The target is a DUF3887 domain-containing protein from Alphaproteobacteria.

Target sequence: MENNFGKLGANQIEALQKAQPIVDAILKAQDDGDYDTFCSYFEGALKQNITKDDFHKNQQNIENSMGKVIKTHFVTSLKRAGLVGLVYKCKFSKSDDDFMVTITFNDNSDPLMATGIWIS

Starting nanobody sequence: EVQLVESGGGLVQPGGSLRLSCAASGFTSDSFYPIGWVRRAPGKGEELVARIFPFSGSTSYADSVKGRFTISADISKNTAYLQMNSLRVEDTAVYYCARMLLGYSPEGDPVDYWGQGTLVTVSS

Predicted complex (target, then binder):
Amino acid sequence: MENNFGKLGANQIEALQKAQPIVDAILKAQDDGDYDTFCSYFEGALKQNITKDDFHKNQQNIENSMGKVIKTHFVTSLKRAGLVGLVYKCKFSKSDDDFMVTITFNDNSDPLMATGIWIS
Amino acid sequence: EVQLVESGGGLVQPGGSLRLSCAASGFTSDSFYPIGWVRRAPGKGEELVARIFPFSGSTSYADSVKGRFTISADISKNTAYLQMNSLRVEDTAVYYCARMLLGYSPEGDPVDYWGQGTLVTVSS
């Protein structure tokens, strides 16, 4: 069965080409503590739920415990009704552990908008 | 595999205190992840009551419990605690221990593993 990623493209390679600059910008904004830039990539409903205080608390805890992102490696994509997830293996500067970062996108938005991000 | 087991719930009068415990398998090997207490009152949605980052000791609380509840963790015992003081009737709920993820989701704070829950009833 051929994969269809909605407006992200016909296949995984196309989805990555479209999403990767946004993924990179989101991760950099998180590392930099840049709340306004971070929120600019998310749909309004999620944006309304991310307070500046919570964002900065989370950034400080990530930086103190894990550091900043120093390497990202794409692992796989996930298809859900209305969403595309992109999964990365990441290294952070203060940890020897591997972390998984998942970012989800609305598969029918223009411009392309993220709907969630989390580290596991 | 992480498993979370809550204890310490029960019936208490307004103004009373309870201490909830959350015993975790694998807690020490994964101290990076936040541990939280989420409560659900009958007919209501979920509320993140308190969260702790065991590595740094950093905590956060819902406004509804700030000053009355204290979350803590003892990594050597693989246990997180919620000290609940000055309890009120509106604190009545099932309290769930949760290992949380760092991040943002439209459905609320993302959770990796849930405990089974422990009932707290505050009533005269």

All structures and effects on binding described here are computed predictions, not laboratory measurements.

Trial 1 introduces p.Tyr33Arg into CDR1 of the starting nanobody and is predicted to be neutral. The binder's Tyr33 only grazes target Ile119 and Ser120, and arginine keeps a faint contact with Ser120 as the binding pose shifts. Neither side chain engages the target much, which may explain why a charge can replace a ring. The starting design remains the template, the best design so far, on which the next trial is built.

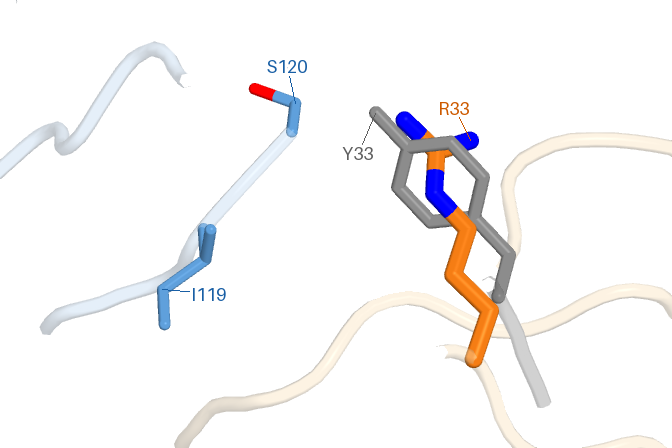
The mutation p.Tyr33Arg beside target Ile119 and Ser120, with the old side chain in gray, the new one in orange and target residues in blue. Here and below, any dashes link polar atoms that lie close in one sampled model; the text follows the consensus of the predictions, so the two can differ.

In trial 2, p.Ser58Asp in CDR2 is predicted to boost binding greatly. Serine scarcely reaches target Asn61, whereas aspartate forms a hydrogen bond with it and lies against Lys57 on the same target helix. A carboxylate plausibly suits this spot because it can accept a hydrogen bond from the amide while sitting near a positive lysine. The pose also shifts, so that binder Ser60 bonds to target Asp54 and binder Ser105 meets target Trp118, and some of the benefit may arise there. This variant becomes the template.

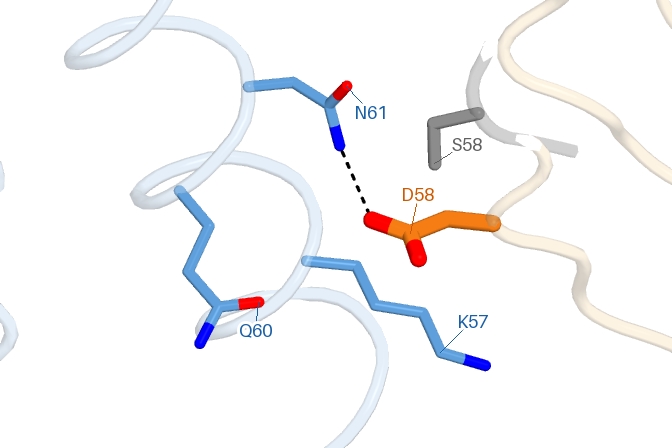
The mutation p.Ser58Asp with target Lys57, Gln60 and Asn61.

Trial 3 pairs p.Leu101Ser with p.Tyr104Met in CDR3, and predicted affinity falls steeply. In the template, Leu101 brushes target Trp118, Ile119 and Ser120. Binder Tyr104 does much more: it nestles against target Phe38, Leu46 and Ile50, hydrogen-bonds to target Asn58, and pairs its backbone with that of target Ile117. The variant cannot be placed reliably on the target, so its contacts are unknown. Losing the tyrosine is a plausible cause, but the two mutations are not tested separately. Neither is kept.

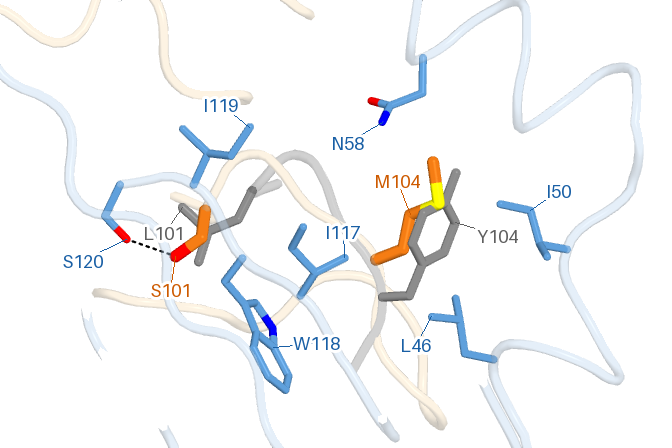
The mutations p.Leu101Ser and p.Tyr104Met with target Leu46, Ile50, Asn58 and Ile117 through Ser120.

The CDR1 mutation of trial 4, p.Phe32Ile, is predicted to be harmless, though it brings no gain. Phenylalanine rests on target Met66 and Phe99, while isoleucine retains only Met66. A smaller hydrophobic side chain apparently suffices here, suggesting that the Phe99 contact adds little. The template keeps Phe32.

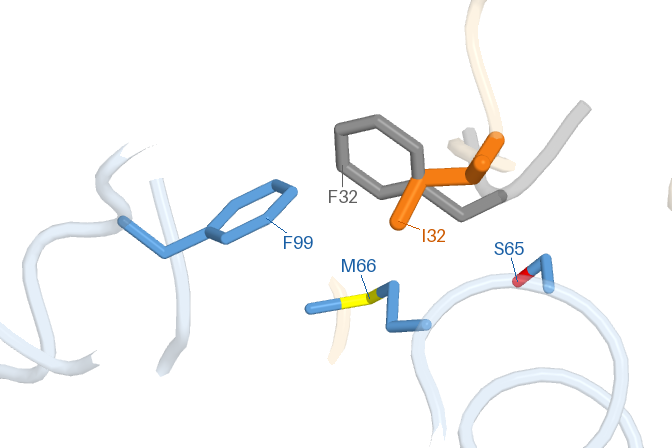
The mutation p.Phe32Ile near target Ser65, Met66 and Phe99.

Trial 5 tests p.Arg51Tyr in CDR2, which is predicted to impair binding. Arginine forms a salt bridge with target Asp54 and a hydrogen bond with target Asn58; the uncharged tyrosine merely skims Asp54. Nearby, binder Ser56 and Asp58 lose their hydrogen bonds to target Asn61, and the aspartate also leaves target Lys57. Binder Phe32 gains a backbone hydrogen bond to Asn61, and binder Phe55 settles on target Asn64 and Ser65, but these seem not to make up for the disrupted polar network. Arg51 stays.

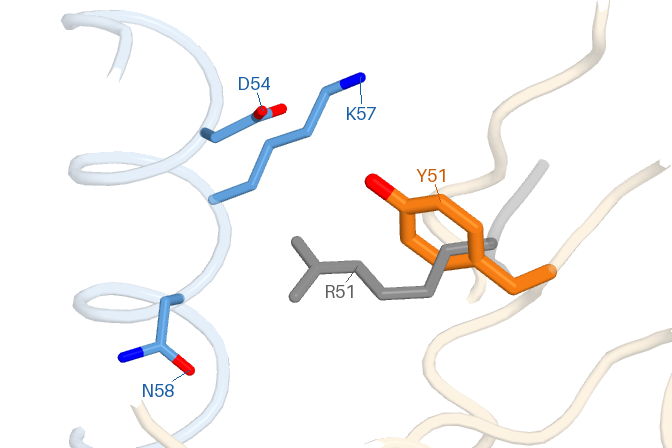
The mutation p.Arg51Tyr with target Asp54, Lys57 and Asn58.

At the same position, p.Arg51His in trial 6 is predicted to diminish binding. Histidine, shorter than arginine and mostly uncharged at neutral pH, makes no lasting contact with the target. Binder Phe32 and Phe55 gain the same contacts as in trial 5, while binder Ser56, Asp58 and Ser60 all lose their hydrogen bonds to the target. Together, the two substitutions suggest that arginine's reach and charge help hold CDR2 in register with the helix. The template is unchanged.

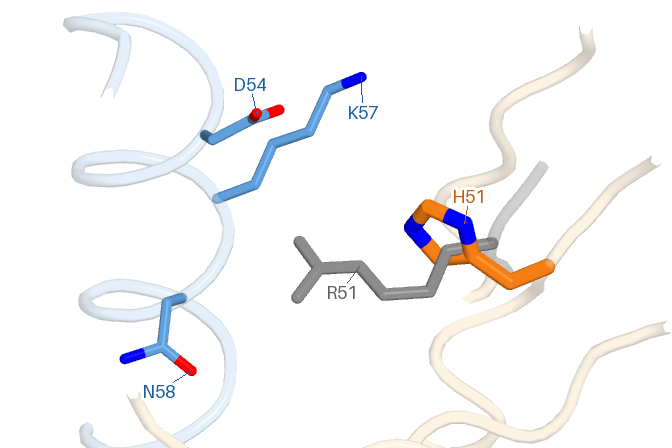
The mutation p.Arg51His with target Asp54, Lys57 and Asn58.

Trial 7 combines p.Tyr33Phe in CDR1 with p.Leu101Tyr in CDR3, a pair predicted to be harmful. Both original residues make only glancing contacts. Both new rings press on target Ile119 and Ser120, with Phe33 also reaching target Phe99 and Tyr101 target Trp118. Binder Asp58, however, no longer lies against target Lys57. Extra bulk on one side of the interface may unsettle the other, although the contacts do not clearly explain the result. The pair is dropped.

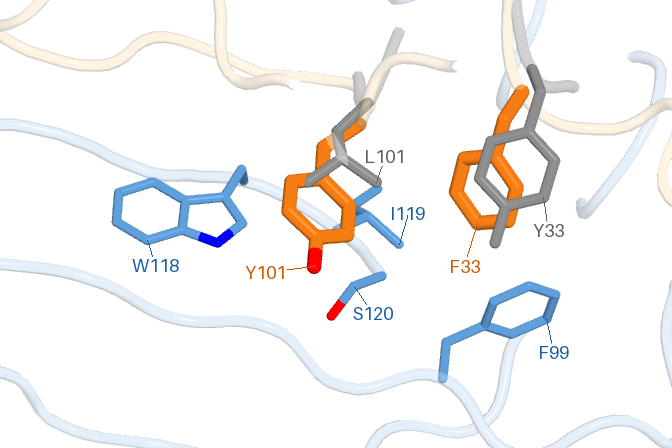
The mutations p.Tyr33Phe and p.Leu101Tyr with target Phe99, Trp118, Ile119 and Ser120.

With p.Tyr104Phe in trial 8, predicted affinity falls sharply. The CDR3 residue still sits against target Phe38, Leu46 and Ile50, keeps its backbone bond to target Ile117, and even adds packing with target Phe55 and Asn58. Without the hydroxyl, however, its hydrogen bond to Asn58 is gone. The pose shifts, and the bonds from binder Arg51 to target Asn58 and from binder Ser60 to target Asp54 break as well. The hydroxyl thus appears to tie a hydrophobic anchor into the adjoining polar network. Tyr104 is retained.

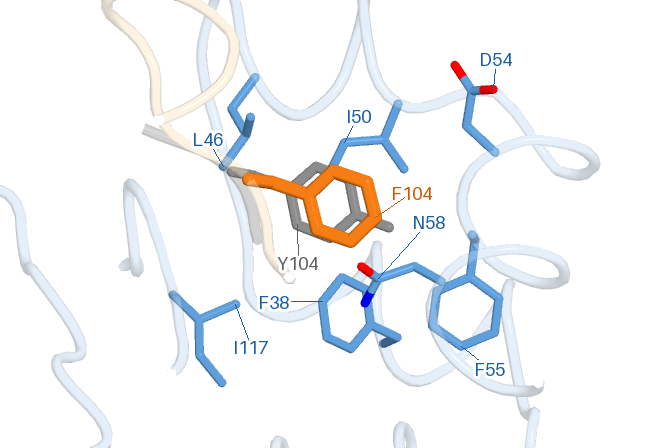
The mutation p.Tyr104Phe among target Phe38, Leu46, Ile50, Asp54, Phe55, Asn58 and Ile117.

Trial 9 adds a hydroxyl in CDR2 through p.Phe53Tyr and is predicted to be deleterious. Phenylalanine lies across target Asn58 and Asn61. Tyrosine preserves those contacts, reaches target Lys57 and hydrogen-bonds to Asn58, while binder Phe55 and Leu101 gain packing elsewhere. Yet binder Arg51 loses its own bond to that asparagine, and binder Ser60 parts from target Asp54. The new hydroxyl may therefore compete for a partner that is already well served. The template keeps Phe53.

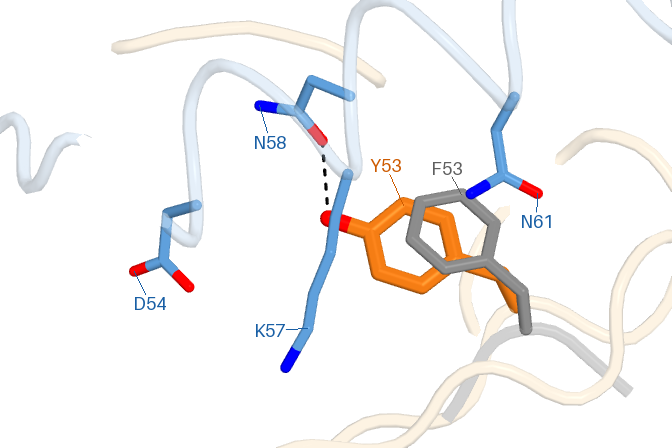
The mutation p.Phe53Tyr with target Asp54, Lys57, Asn58 and Asn61.

In trial 10, p.Gly103Ile is predicted to impair binding severely. This CDR3 glycine makes only light contact with target Ile117 and Trp118, but its binder neighbors, Leu102 and Tyr104, form backbone hydrogen bonds with the same target strand. No dependable bound arrangement emerges for the variant. A bulky, branched side chain probably either lacks room or disfavors the backbone shape needed for that pairing. The glycine stays.

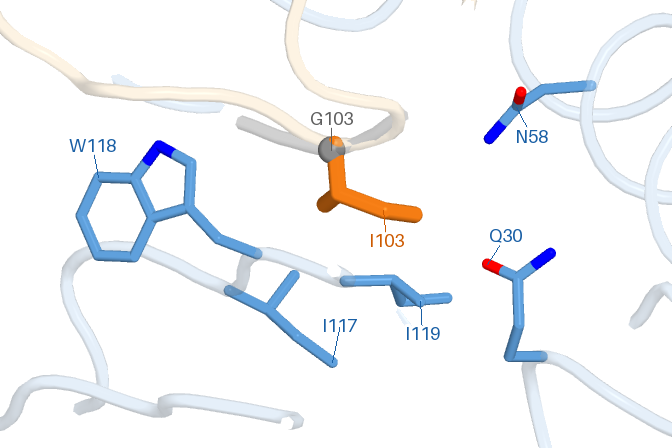
The mutation p.Gly103Ile near target Gln30, Asn58, Ile117, Trp118 and Ile119.

Trial 11 makes p.Leu101Tyr on its own, and predicted affinity falls by a wide margin. Tyrosine packs against target Trp118 and Ser120, which leucine only brushes, but binder Asp58 again loses its contact with target Lys57. Closer packing at one position can evidently accompany a poorer overall fit. The milder decline in trial 7 suggests that Phe33 partly offsets Tyr101, for reasons the contacts leave unclear. The mutation is not carried forward.

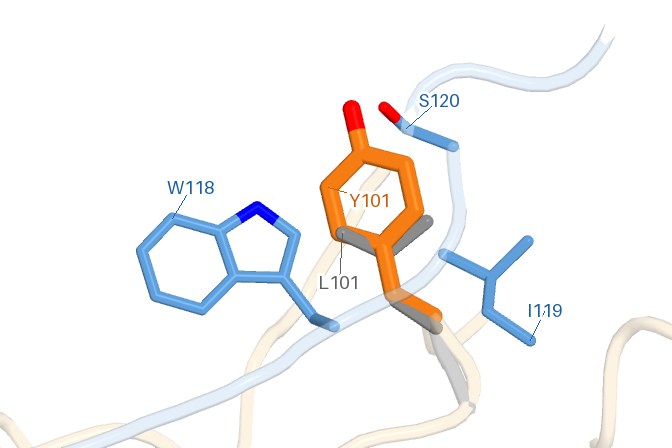
The mutation p.Leu101Tyr beside target Trp118, Ile119 and Ser120.

Farther along CDR3, p.Pro106Leu in trial 12 is predicted to improve binding. Proline rests only on target Thr115. Leucine keeps that contact, extends to target Glu43, Ala45 and Leu46, and forms a backbone hydrogen bond with Thr115. Proline has no amide hydrogen and restricts the chain's geometry, so replacing it likely lets the loop pair with more of the target strand. The added side-chain packing may also help. This variant becomes the template.

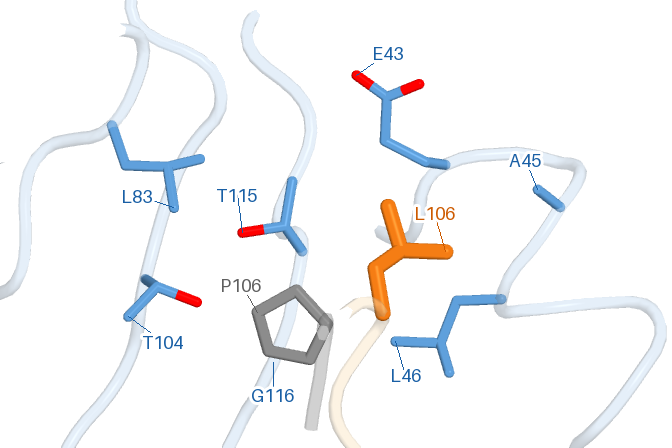
The mutation p.Pro106Leu with target residues including Glu43, Ala45, Leu46 and Thr115.

Trial 13 brings together p.Ser29Phe in CDR1 and p.Leu106Gln in CDR3, and the combination is predicted to be beneficial. Neither serine nor phenylalanine at position 29 touches the target consistently. Glutamine preserves the packing and backbone bond with target Thr115, and trades leucine's other contacts for a hydrogen bond to target Glu43. Binder Leu101 meanwhile loses packing against target Trp118. An amide is a natural partner for glutamate, which could explain the gain, but an indirect contribution from Phe29 cannot be excluded. Both mutations enter the template.

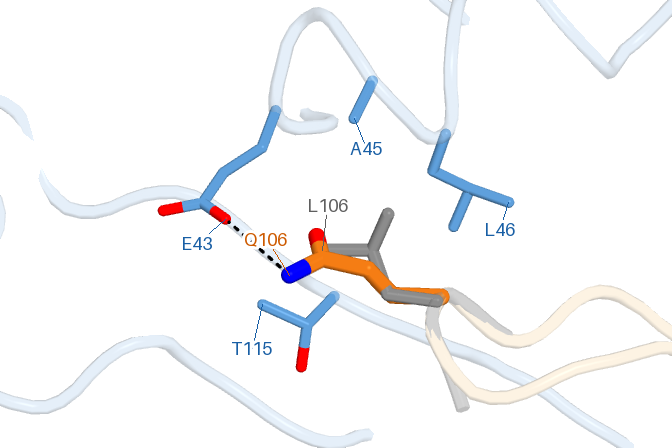
The mutation p.Leu106Gln with target Glu43, Ala45, Leu46 and Thr115.

In trial 14, p.Phe53Met is predicted to diminish binding greatly. Where the CDR2 ring covers both target Asn58 and Asn61, methionine touches only Asn61. Hydrogen bonds from binder Asp58 to target Asn61 and from binder Ser60 to target Asp54 also disappear. A flexible chain seems unable to support the surrounding polar contacts as the flat phenyl ring does. Phe53 is kept.

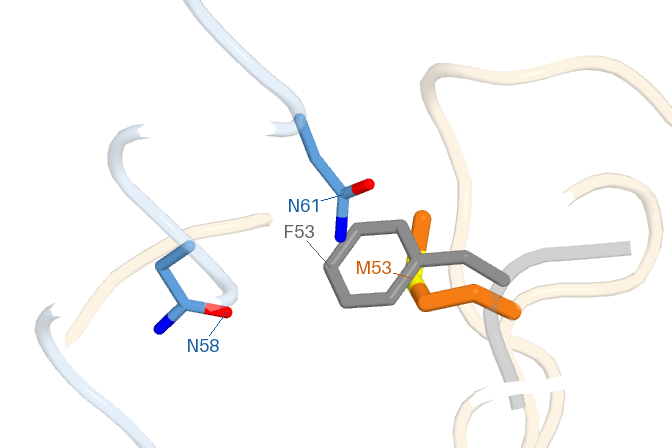
The mutation p.Phe53Met beside target Asn58 and Asn61.

Trial 15 joins p.Phe53Leu and p.Asp58Gly in CDR2 and is predicted to be very harmful. Leucine contacts target Lys57 and Asn61 but gives up the ring's contact with target Asn58. Glycine loses the aspartate's packing against Lys57 and its hydrogen bond to Asn61, and binder Ser56 also stops bonding to Asn61. Earlier trials suggest that both positions matter, so the loss cannot be assigned to either alone. Neither mutation is adopted.

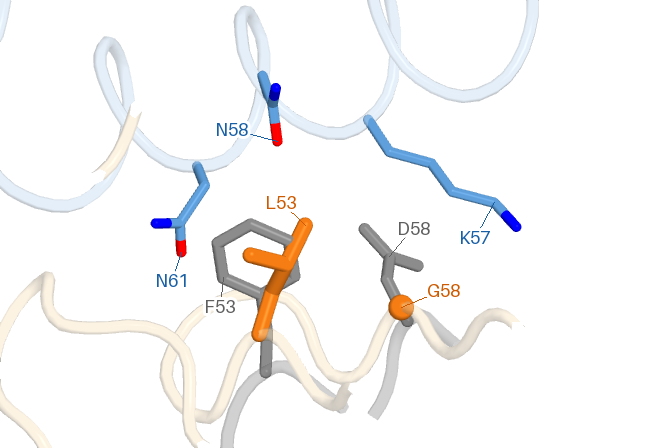
The mutations p.Phe53Leu and p.Asp58Gly with target Lys57, Asn58 and Asn61.

The best design overall is the template from trial 13, which differs from the start by p.Ser29Phe, p.Ser58Asp and p.Pro106Gln. Its predicted binding is far better than that of the starting nanobody, and its interface is modelled with confidence.

Final sequence: EVQLVESGGGLVQPGGSLRLSCAASGFTFDSFYPIGWVRRAPGKGEELVARIFPFSGDTSYADSVKGRFTISADISKNTAYLQMNSLRVEDTAVYYCARMLLGYSQEGDPVDYWGQGTLVTVSS

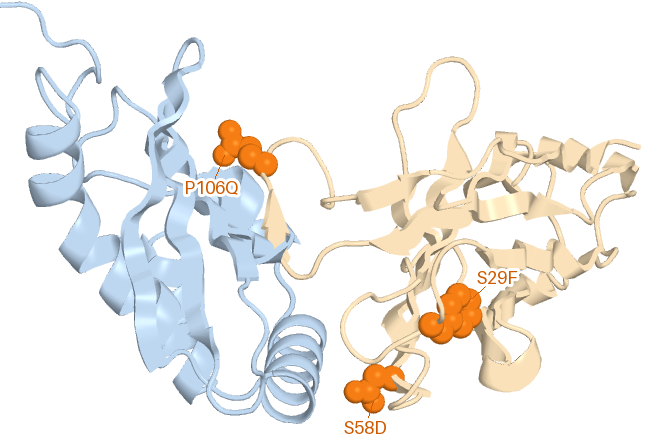
The whole final complex, with the target in pale blue, the binder in pale orange and side chains that differ from the start as orange spheres.

Against this target, the predictions favor a binder that pairs CDR3 with a strand and lays CDR2 against a polar helix face. In CDR3, the backbones of Leu102, Tyr104 and Gln106 bond to target Ile119, Ile117 and Thr115, respectively. Binder position 104 is best served by tyrosine, with its ring on the hydrophobic patch and its hydroxyl available to target Asn58. Glycine is favored at 103 and leucine at 101, while 106 prefers leucine or glutamine to proline, the glutamine having been tested only alongside Phe29. In CDR2, the preferred set is a long, positive Arg51, a plain aromatic Phe53 and an acidic Asp58, which together with Ser56 and Ser60 engage target Asp54, Lys57, Asn58 and Asn61. CDR1 appears more tolerant, accepting isoleucine at 32 or arginine at 33. The predictions argue against added bulk at binder positions 101 and 103, and against mutations that gain local contacts at the expense of the hydrogen bonds along the target helix.